# Reviewing a minibinder against a bacterial cupin domain

The surface covered by this binder belongs to a bacterial cupin domain-containing protein. It combines a stretch rich in leucine, valine and glycine with a loop carrying proline, phenylalanine and histidines, and neighbouring strands add both polar and nonpolar side chains.

Target sequence: MQQSIHNASAAKHSKNYSTFDSGALAAWVNNSVVLPGLGKVPGKLFLKDLLGFTSCEMSINAMMPGGGMPFHHTHVENEEIYIFIHGRGQVQIDGETLDVREGSIVRVSPDGVRTWRNNGRDTLVYIVIQMRDKSLRQYGLTDGVVVPDKPVVWPG

The starting design was a helical minibinder of 66 residues: MTFWEMLQERGPNGFSLEELRQMNKEIEELLQFVYSQGVPNSSEQYDQLLESRAVVKEAIFEKENQ

Predicted structure:
Amino acid sequence: MQQSIHNASAAKHSKNYSTFDSGALAAWVNNSVVLPGLGKVPGKLFLKDLLGFTSCEMSINAMMPGGGMPFHHTHVENEEIYIFIHGRGQVQIDGETLDVREGSIVRVSPDGVRTWRNNGRDTLVYIVIQMRDKSLRQYGLTDGVVVPDKPVVWPG
Amino acid sequence: MTFWEMLQERGPNGFSLEELRQMNKEIEELLQFVYSQGVPNSSEQYDQLLESRAVVKEAIFEKENQ
């Protein structure tokens, strides 16, 4: 799998972080995924390999008006989180149709039979994150650790 | 080049049985990725991939029974 990245000069890697500047949301339509045998799929970019994620896959997405996922599907292990940033559309899960818009967040369990579409007039811009369902172990009071001998200083 | 375009250009009979079996394997792997990652955003690419699989499977059956 190869990807065409509209803002390719933005990626940076360091020992404990990586960054990527995806550009303006309006430019997300210019990203693409190229799959041998299928061709070019516009408006999609996977971030796991680009940024070295170890716990999830994430895509950034732009779907033109009238676009849609042409099938229902499930996952074997992964939950998915859909975060809608611009535009409006619909998600269908287990036969229930839900309207989505800027600020909508949808979590789908592995067994949820899902599809989605852009029935609006603007580009539907969204993020999809997938990770193994039930894998979160530490999230409360004990995972964050203060570093008291490194005072916070911001440059000028 | 897509599998659909390859099949339209050469025809399924333009491929050996070994080539067709490899194409079928690659098409099935591609479909699994497509389903897992929600890749196509239009029905045309998806429909052409499904038709490619059907054409390849039929050609394999025909060559195995010649």
């Amino acid at each position: 799998m190869q990807q065409s990245i509209h803002n390719a000069s933005a990626a940076k890697h360091s020992k404990n972080y990586s960054t990527f500047d995806s550009g303006a949301l309006a430019a997300w339509v210019n990203n693409s995924v190229v799959l041998p045998g299928l061709g070019k799929v516009p408006g999609k970019l996977f971030l796991k390999d680009l940024l070295g994620f170890t716990s999830c896959e994430m895509s950034i997405n732009a779907m033109m008006p009238g676009g849609g996922m042409p099938f229902h599907h499930t996952h074997v292990e992964n939950e998915e989180i859909y975060i809608f940033i611009h535009g409006r559309g619909q998600v269908q899960i287990d036969g229930e149709t839900l309207d989505v818009r800027e600020g909508s967040i949808v979590r789908v369990s592995p067994d949820g039979v899902r599809t989605w579409r852009n029935n609006g007039r603007d580009t539907l811009v969204y993020i999809v994150i997938q990770m193994r369902d039930k894998s979160l172990r530490q999230y409360g009071l004990t995972d964050g650790v203060v570093v008291p001998d490194k005072p916070v200083v911001w440059p000028g | 080049m897509t599998f659909w375009e390859m099949l339209q250009e050469r025809g399924p009979n333009g491929f050996s049985l070994e080539e067709l079996r490899q194409m079928n394997k690659e098409i099935e792997e591609l479909l699994q990725f497509v389903y897992s990652q929600g890749v196509p955003n239009s029905s045309e690419q998806y429909d052409q991939l499904l038709e490619s699989r059907a054409v390849v499977k039929e050609a394999i059956f025909e060559k195995e029974n010649q």

All structures and binding effects described here were computed, and none was measured in a laboratory. Each variant was made from the best design so far and compared with it.

## The binder's N-terminus and central loop

For the F3E variant, the predicted strength of binding fell sharply. Binder F3, in the first helix, had rested against target G37 and shared a backbone hydrogen bond with it. Glycine leaves its backbone exposed, which may suit a flat aromatic ring better than a charged glutamate. The variant had no reliably modelled position on the target, so its new contacts were unknown.

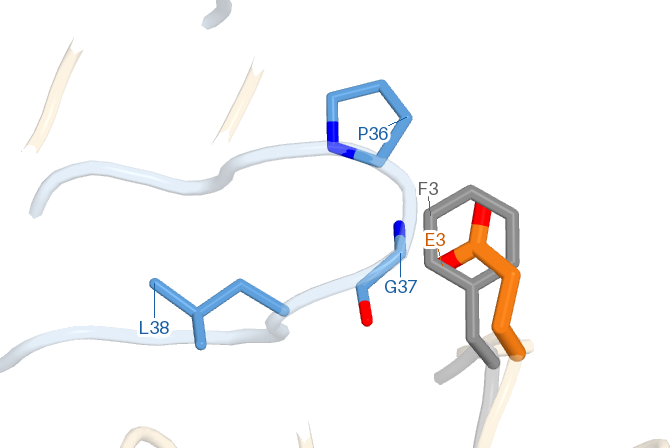
F3E overlaid on the earlier pose near target P36, G37 and L38, with the old side chain gray, the new one orange and target residues blue. Here and below, any dashes link polar atoms that lie close in one sampled model; only those that persist from model to model count as bonds in the text.

With T2D, V34T and Q45R, the binder was predicted to bind far less strongly. Its T2 had touched target G37 and L38, its V34 had leaned on target F71, and its Q45 had hydrogen-bonded to the backbone of target K40. The changes brought polarity to nonpolar contacts and a positive charge near a lysine. Any could have contributed, and no dependable pose emerged to separate them.

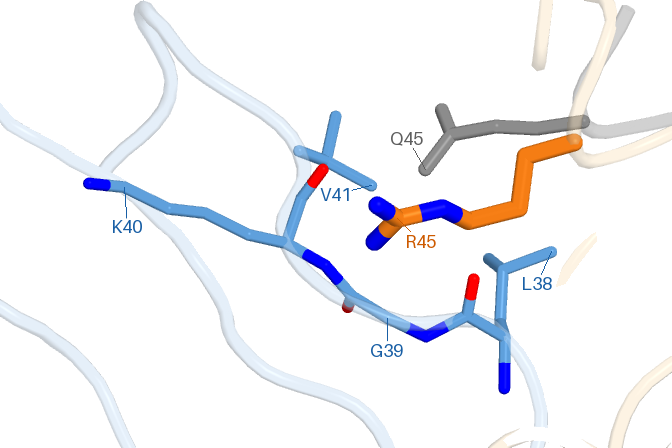
Q45R overlaid on the earlier pose beside target L38, G39, K40 and V41.

F3M greatly reduced modelled engagement of the target, and the binder's placement was again uncertain. Methionine kept the position nonpolar but replaced a rigid ring with a flexible chain. Hydrophobicity alone was apparently not enough against target G37.

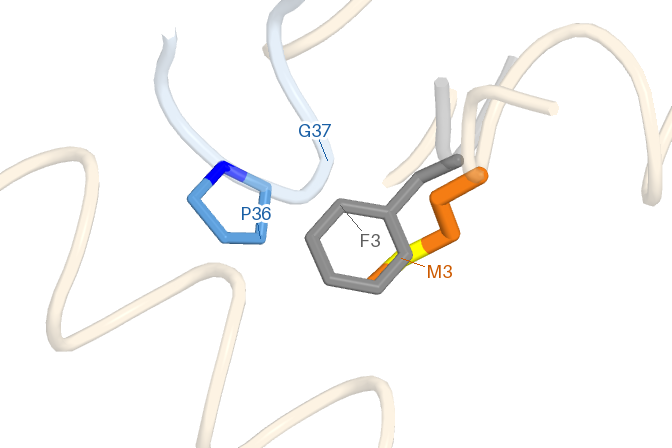
F3M overlaid on the earlier pose near target P36 and G37.

When N41D, S42D and Y46N were introduced, predicted binding was much weaker. In the binder's central loop, between its second and third helices, N41 had hydrogen-bonded to the backbone of target P42, while S42 had only grazed target G68 and P70. Binder Y46 had lain against target P70 and F71. Adding acids and removing that ring plausibly suited this nonpolar patch poorly, although the complex was too uncertain to show it.

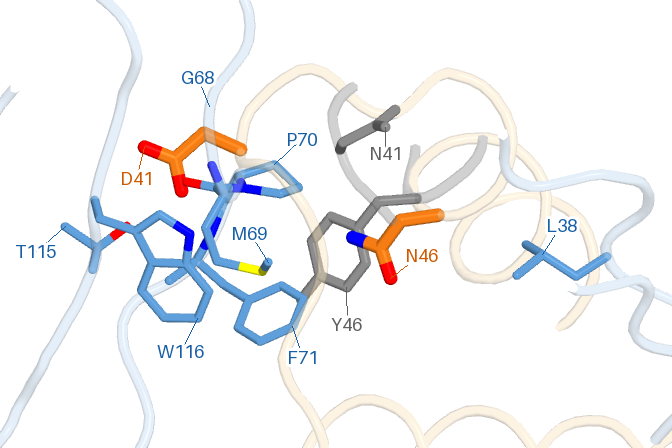
N41D and Y46N overlaid on the earlier pose near target L38, G68, M69, P70 and F71.

For the T2L, G38D and Q45R variant, computed binding strength dropped steeply, leaving no trustworthy pose. Binder T2 and Q45 were again altered at the target's G37 to K40 stretch. Binder G38, in the central loop, had lightly brushed target K44 and M69. Glycine allows turns that other residues make with difficulty, so aspartate may have strained the loop, but its effect was never isolated.

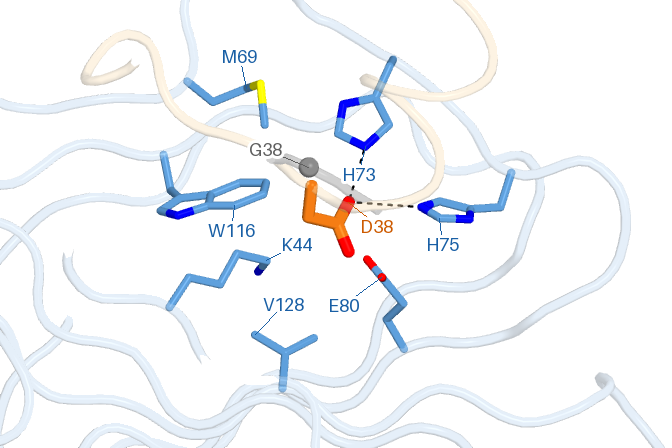
G38D with target K44, M69, H73, H75 and W116 around it.

Changed by Q37I, S42E and S43W, the binder was expected to bind less strongly. Its Q37, at the end of the second helix, had packed against target F46 and hydrogen-bonded to target Q130, a bond isoleucine's side chain cannot make. Binder S42 and S43 had scarcely reached target P70, and both became larger. With the placement unresolved, no single change could be blamed.

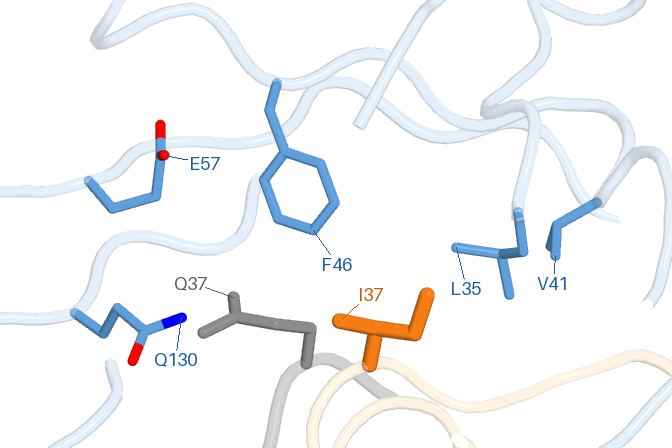
Q37I near target L35, V41, F46, E57 and Q130.

N41D alone lowered predicted engagement relative to the best design so far. Aspartate resembles asparagine in shape but lacks the amide hydrogens that could donate a bond to the backbone of target P42. An unpaired charge near nonpolar target residues was a plausible cost, though no reliable pose supported that reading.

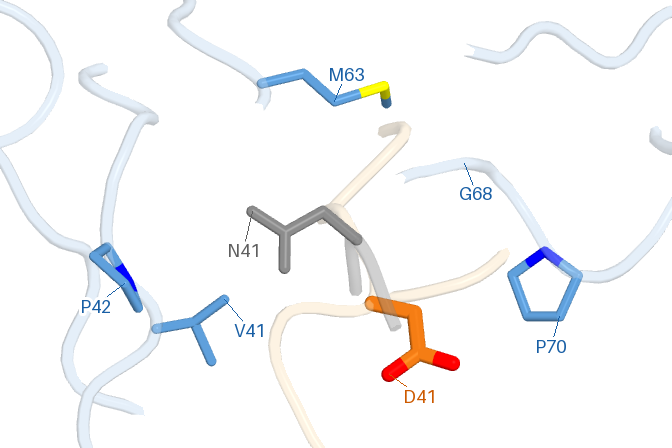
N41D among target V41, P42, M63, G68 and P70.

When F3I was introduced, modelled binding weakened greatly and the binder could not be placed with confidence. Branched isoleucine thus fared like glutamate and methionine. All three can in principle make the backbone bond to target G37, which suggested that the ring mattered, either for that contact or for the binder's own fold.

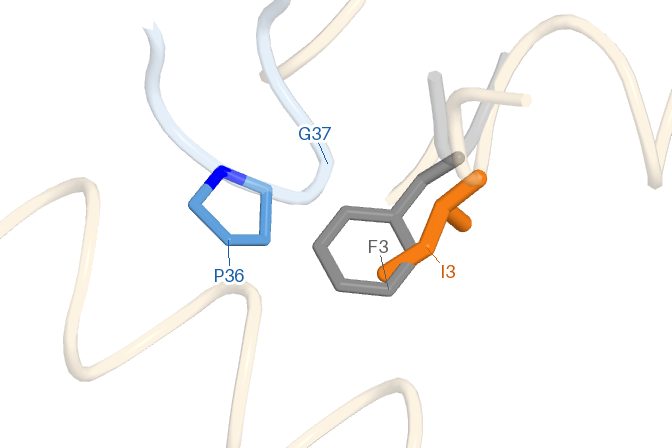
F3I overlaid on the earlier pose near target P36 and G37.

## Around target L38, F46 and P70

For the L49H variant, the predicted strength of binding shrank substantially. Binder L49, in the third helix, had made a leucine-to-leucine contact with target L38. Histidine's polar ring was probably a poor substitute against a hydrocarbon side chain, but the resulting complex was too uncertain to inspect.

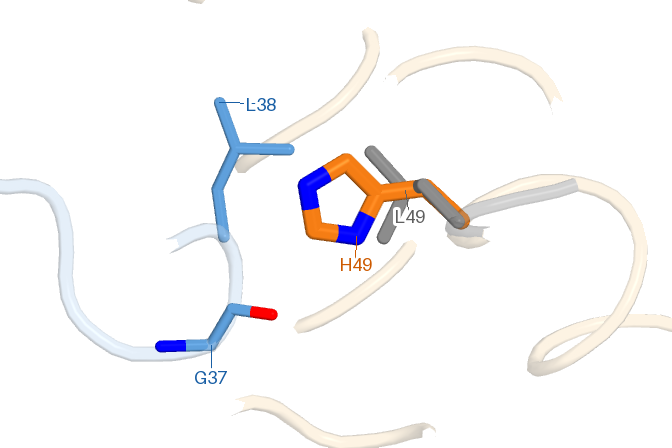
L49H overlaid on the earlier pose beside target G37 and L38.

With Q37R, the binder was predicted to bind more strongly. Arginine kept the packing against target F46 and exchanged the hydrogen bond to target Q130 for a salt bridge with target E57. Its long chain can lie along an aromatic ring while its charged tip reaches an acid, which likely explained the gain. This variant became the best design so far.

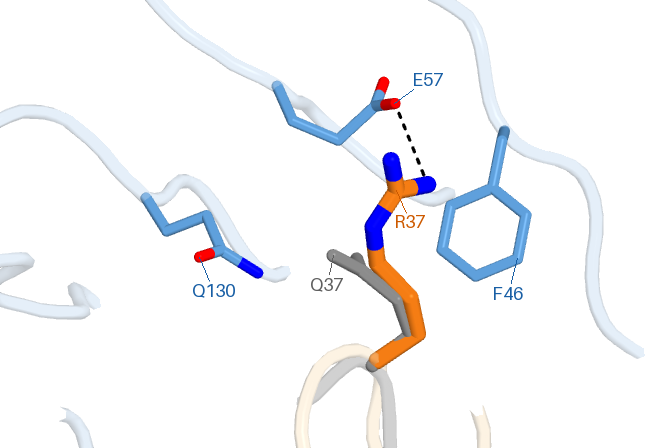
Q37R with target F46, E57 and Q130.

Together, F33Y, R37Q and V39I reduced computed engagement. Binder Y33 still touched target L35 but lost phenylalanine's contact with target M1. Binder Q37 returned to target Q130 and gave up the salt bridge, while binder I39 kept valine's contacts with target L35, V41, K44 and F46. Hydrogen bonds also disappeared from binder S36 to target Q130 and from binder N41 to target P42 and G68. Undoing the arginine probably contributed, but the other changes could not be cleared.

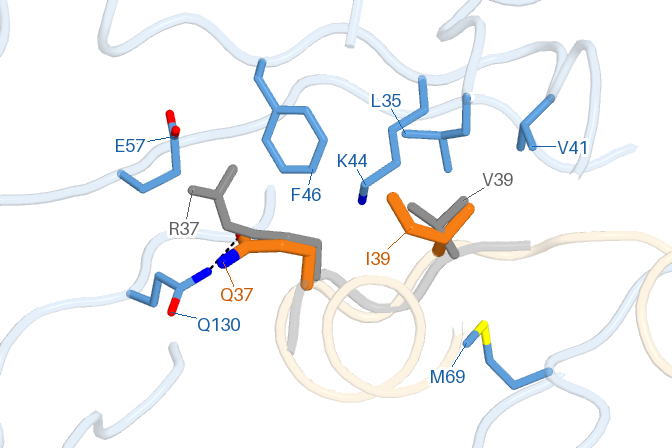
V39I and R37Q near target L35, V41, K44, F46, E57 and Q130.

When N41V was introduced, predicted binding improved. Binder N41 had been hydrogen-bonded to the backbone at target P42 and G68, whereas valine packed against target L38 and P70. Nearby, the backbone of binder G38 gained a hydrogen bond to target K44 and binder Q45 met target L38, while binder L30 left target G37. Taken with N41D, this suggested that the site favored nonpolar packing over a polar or charged group. N41V was carried forward alongside Q37R.

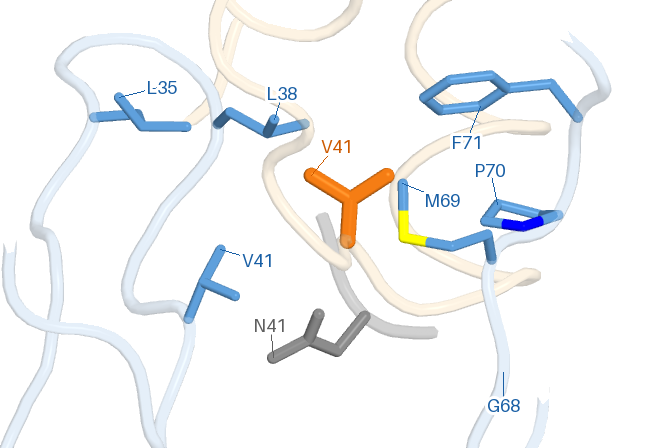
N41V among target L35, L38, V41, G68, P70 and F71.

## The second helix and target L35, F71 and H73

For the L30M variant, modelled binding strength stayed about the same. Binder L30 had touched target L35 and L38. Methionine kept the L35 contact and reached target P36 instead of L38, and binder V41 also lost touch with target L38. One nonpolar arrangement seemed about as serviceable as the other, and leucine was retained.

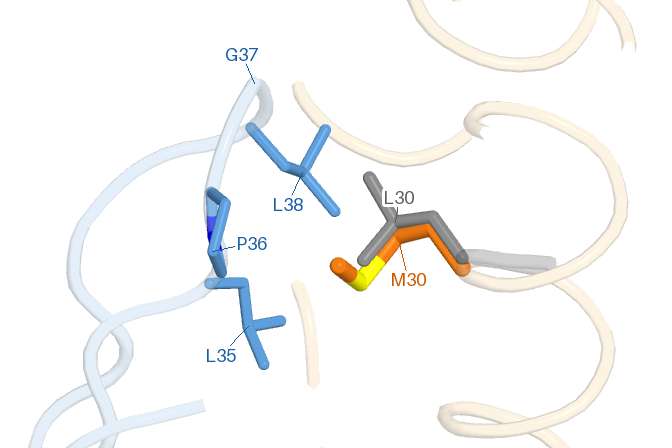
L30M beside target L35, P36, G37 and L38.

Changed by Y35R, the binder was expected to bind less strongly. Binder Y35 had packed against target F71 while its backbone hydrogen-bonded to target H73. Arginine still reached F71, but the hydrogen bond vanished, as did the contact between binder V41 and target L38. Unlike at binder position 37, the arginine found no acidic partner, which may have made its charge a liability.

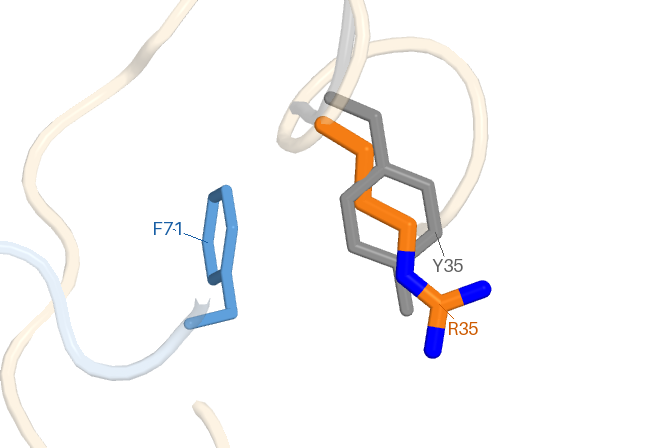
Y35R next to target F71.

The combination of Y35P, V39I and Y46F raised predicted engagement. Binder P35 kept the F71 contact and the backbone bond to target H73, and also packed against that histidine. Binder V39 had by then been touching only target V41, whereas isoleucine reached target L35 and F46 as well. The binder's new F46 stayed on target P70 and F71 without tyrosine's hydroxyl. Elsewhere, binder P40 gained target M63, while binder L30 and V41 lost target L38.

Closer nonpolar packing was a reasonable explanation, but no change could take the credit alone, and V39I had also appeared in a variant that fared worse. All three changes were carried forward.

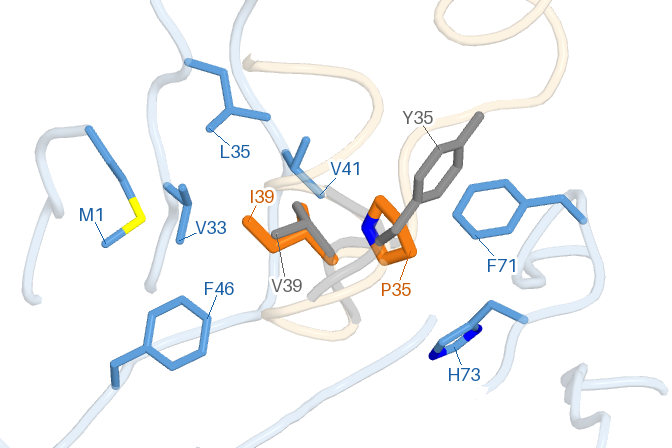
V39I and Y35P near target L35, V41, F46, F71 and H73.

When P35D was introduced, computed binding was weakened. Aspartate preserved the packing on target F71 and H73 and the backbone bond to H73, and binder L30 and V41 even regained target L38. The contacts therefore did not explain the loss. The cost of shielding a charge from water, or of losing proline's rigidity, might have been responsible.

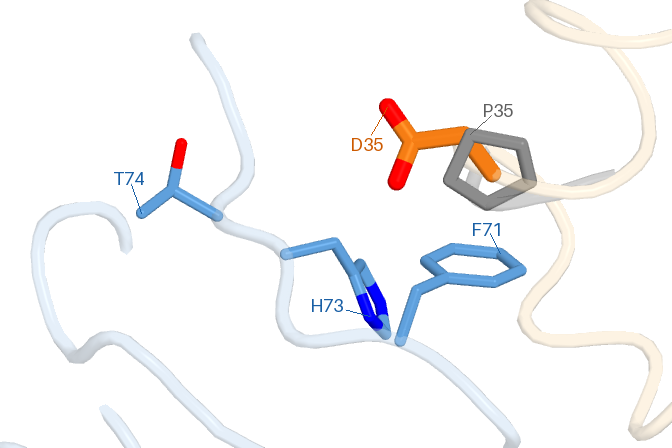
P35D beside target F71, H73 and T74.

For the P35R variant, the predicted strength of binding declined sharply. Arginine kept the F71 contact and the backbone bond to target H73 but no longer packed against the histidine, and binder S36 lost its backbone bond to target Q130. Added contacts from binder L30 and V41 to target L38, and from binder P40 to target M69, did not compensate. Position 35 appeared to suit an uncharged ring better than either charge tested.

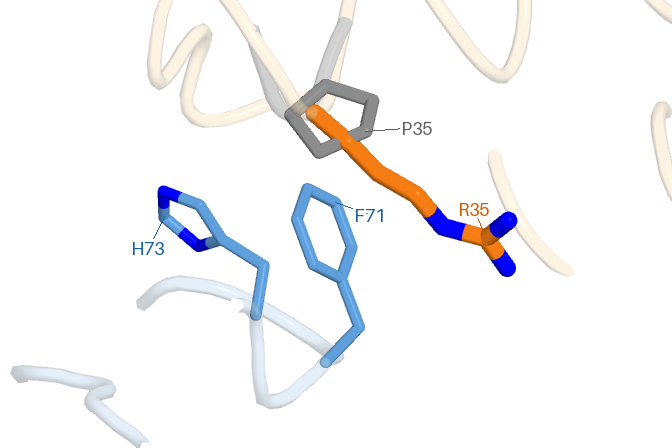
P35R beside target F71 and H73.

## The interface as a whole

The best design overall carried Y35P, Q37R, V39I, N41V and Y46F. It was predicted to bind far better than the starting design, and its interface was modelled with confidence.

Final sequence: MTFWEMLQERGPNGFSLEELRQMNKEIEELLQFVPSRGIPVSSEQFDQLLESRAVVKEAIFEKENQ

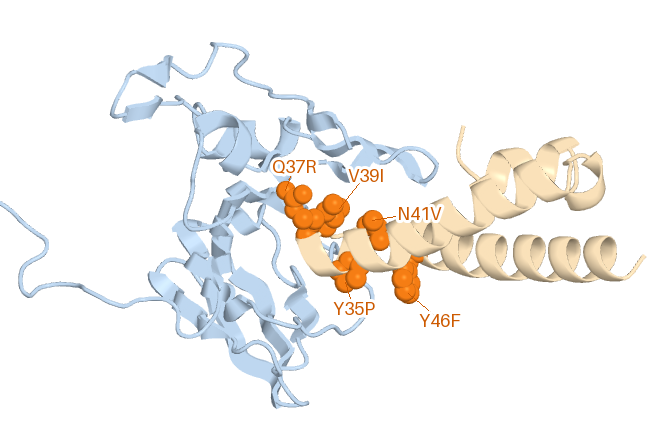
The whole final complex, with the target pale blue, the binder pale orange and side chains that differ from the start shown as orange spheres.

The predictions favored a mostly nonpolar interface with a well-placed salt bridge. Along the target's L35 to V41 stretch, they favored phenylalanine at binder position 3 against G37 and leucine at 49 against L38. Binder F33 and I39 covered target L35, although neither was tested alone, and position 30 accepted leucine or methionine.

Around target P70, F71 and H73, the preferred design offered compact nonpolar residues at binder positions 34, 35 and 41 and an aromatic ring at 46. Valine at 41 had support from a single change, whereas phenylalanine at 46 arrived only in combination. Binder position 37 favored arginine, lying against target F46 and pairing with target E57. Backbone hydrogen bonds from binder residues 35 to 38 to target H73, Q130 and K44 completed this region.

The predictions argued against replacing the ring at binder position 3, putting histidine at 49, or placing an acid at 41 or either charge at 35. Q45R and G38D deserved caution, though they were tested only with other changes. Added charge was favored where it met a complementary partner, and extra contacts alone did not ensure better predicted binding.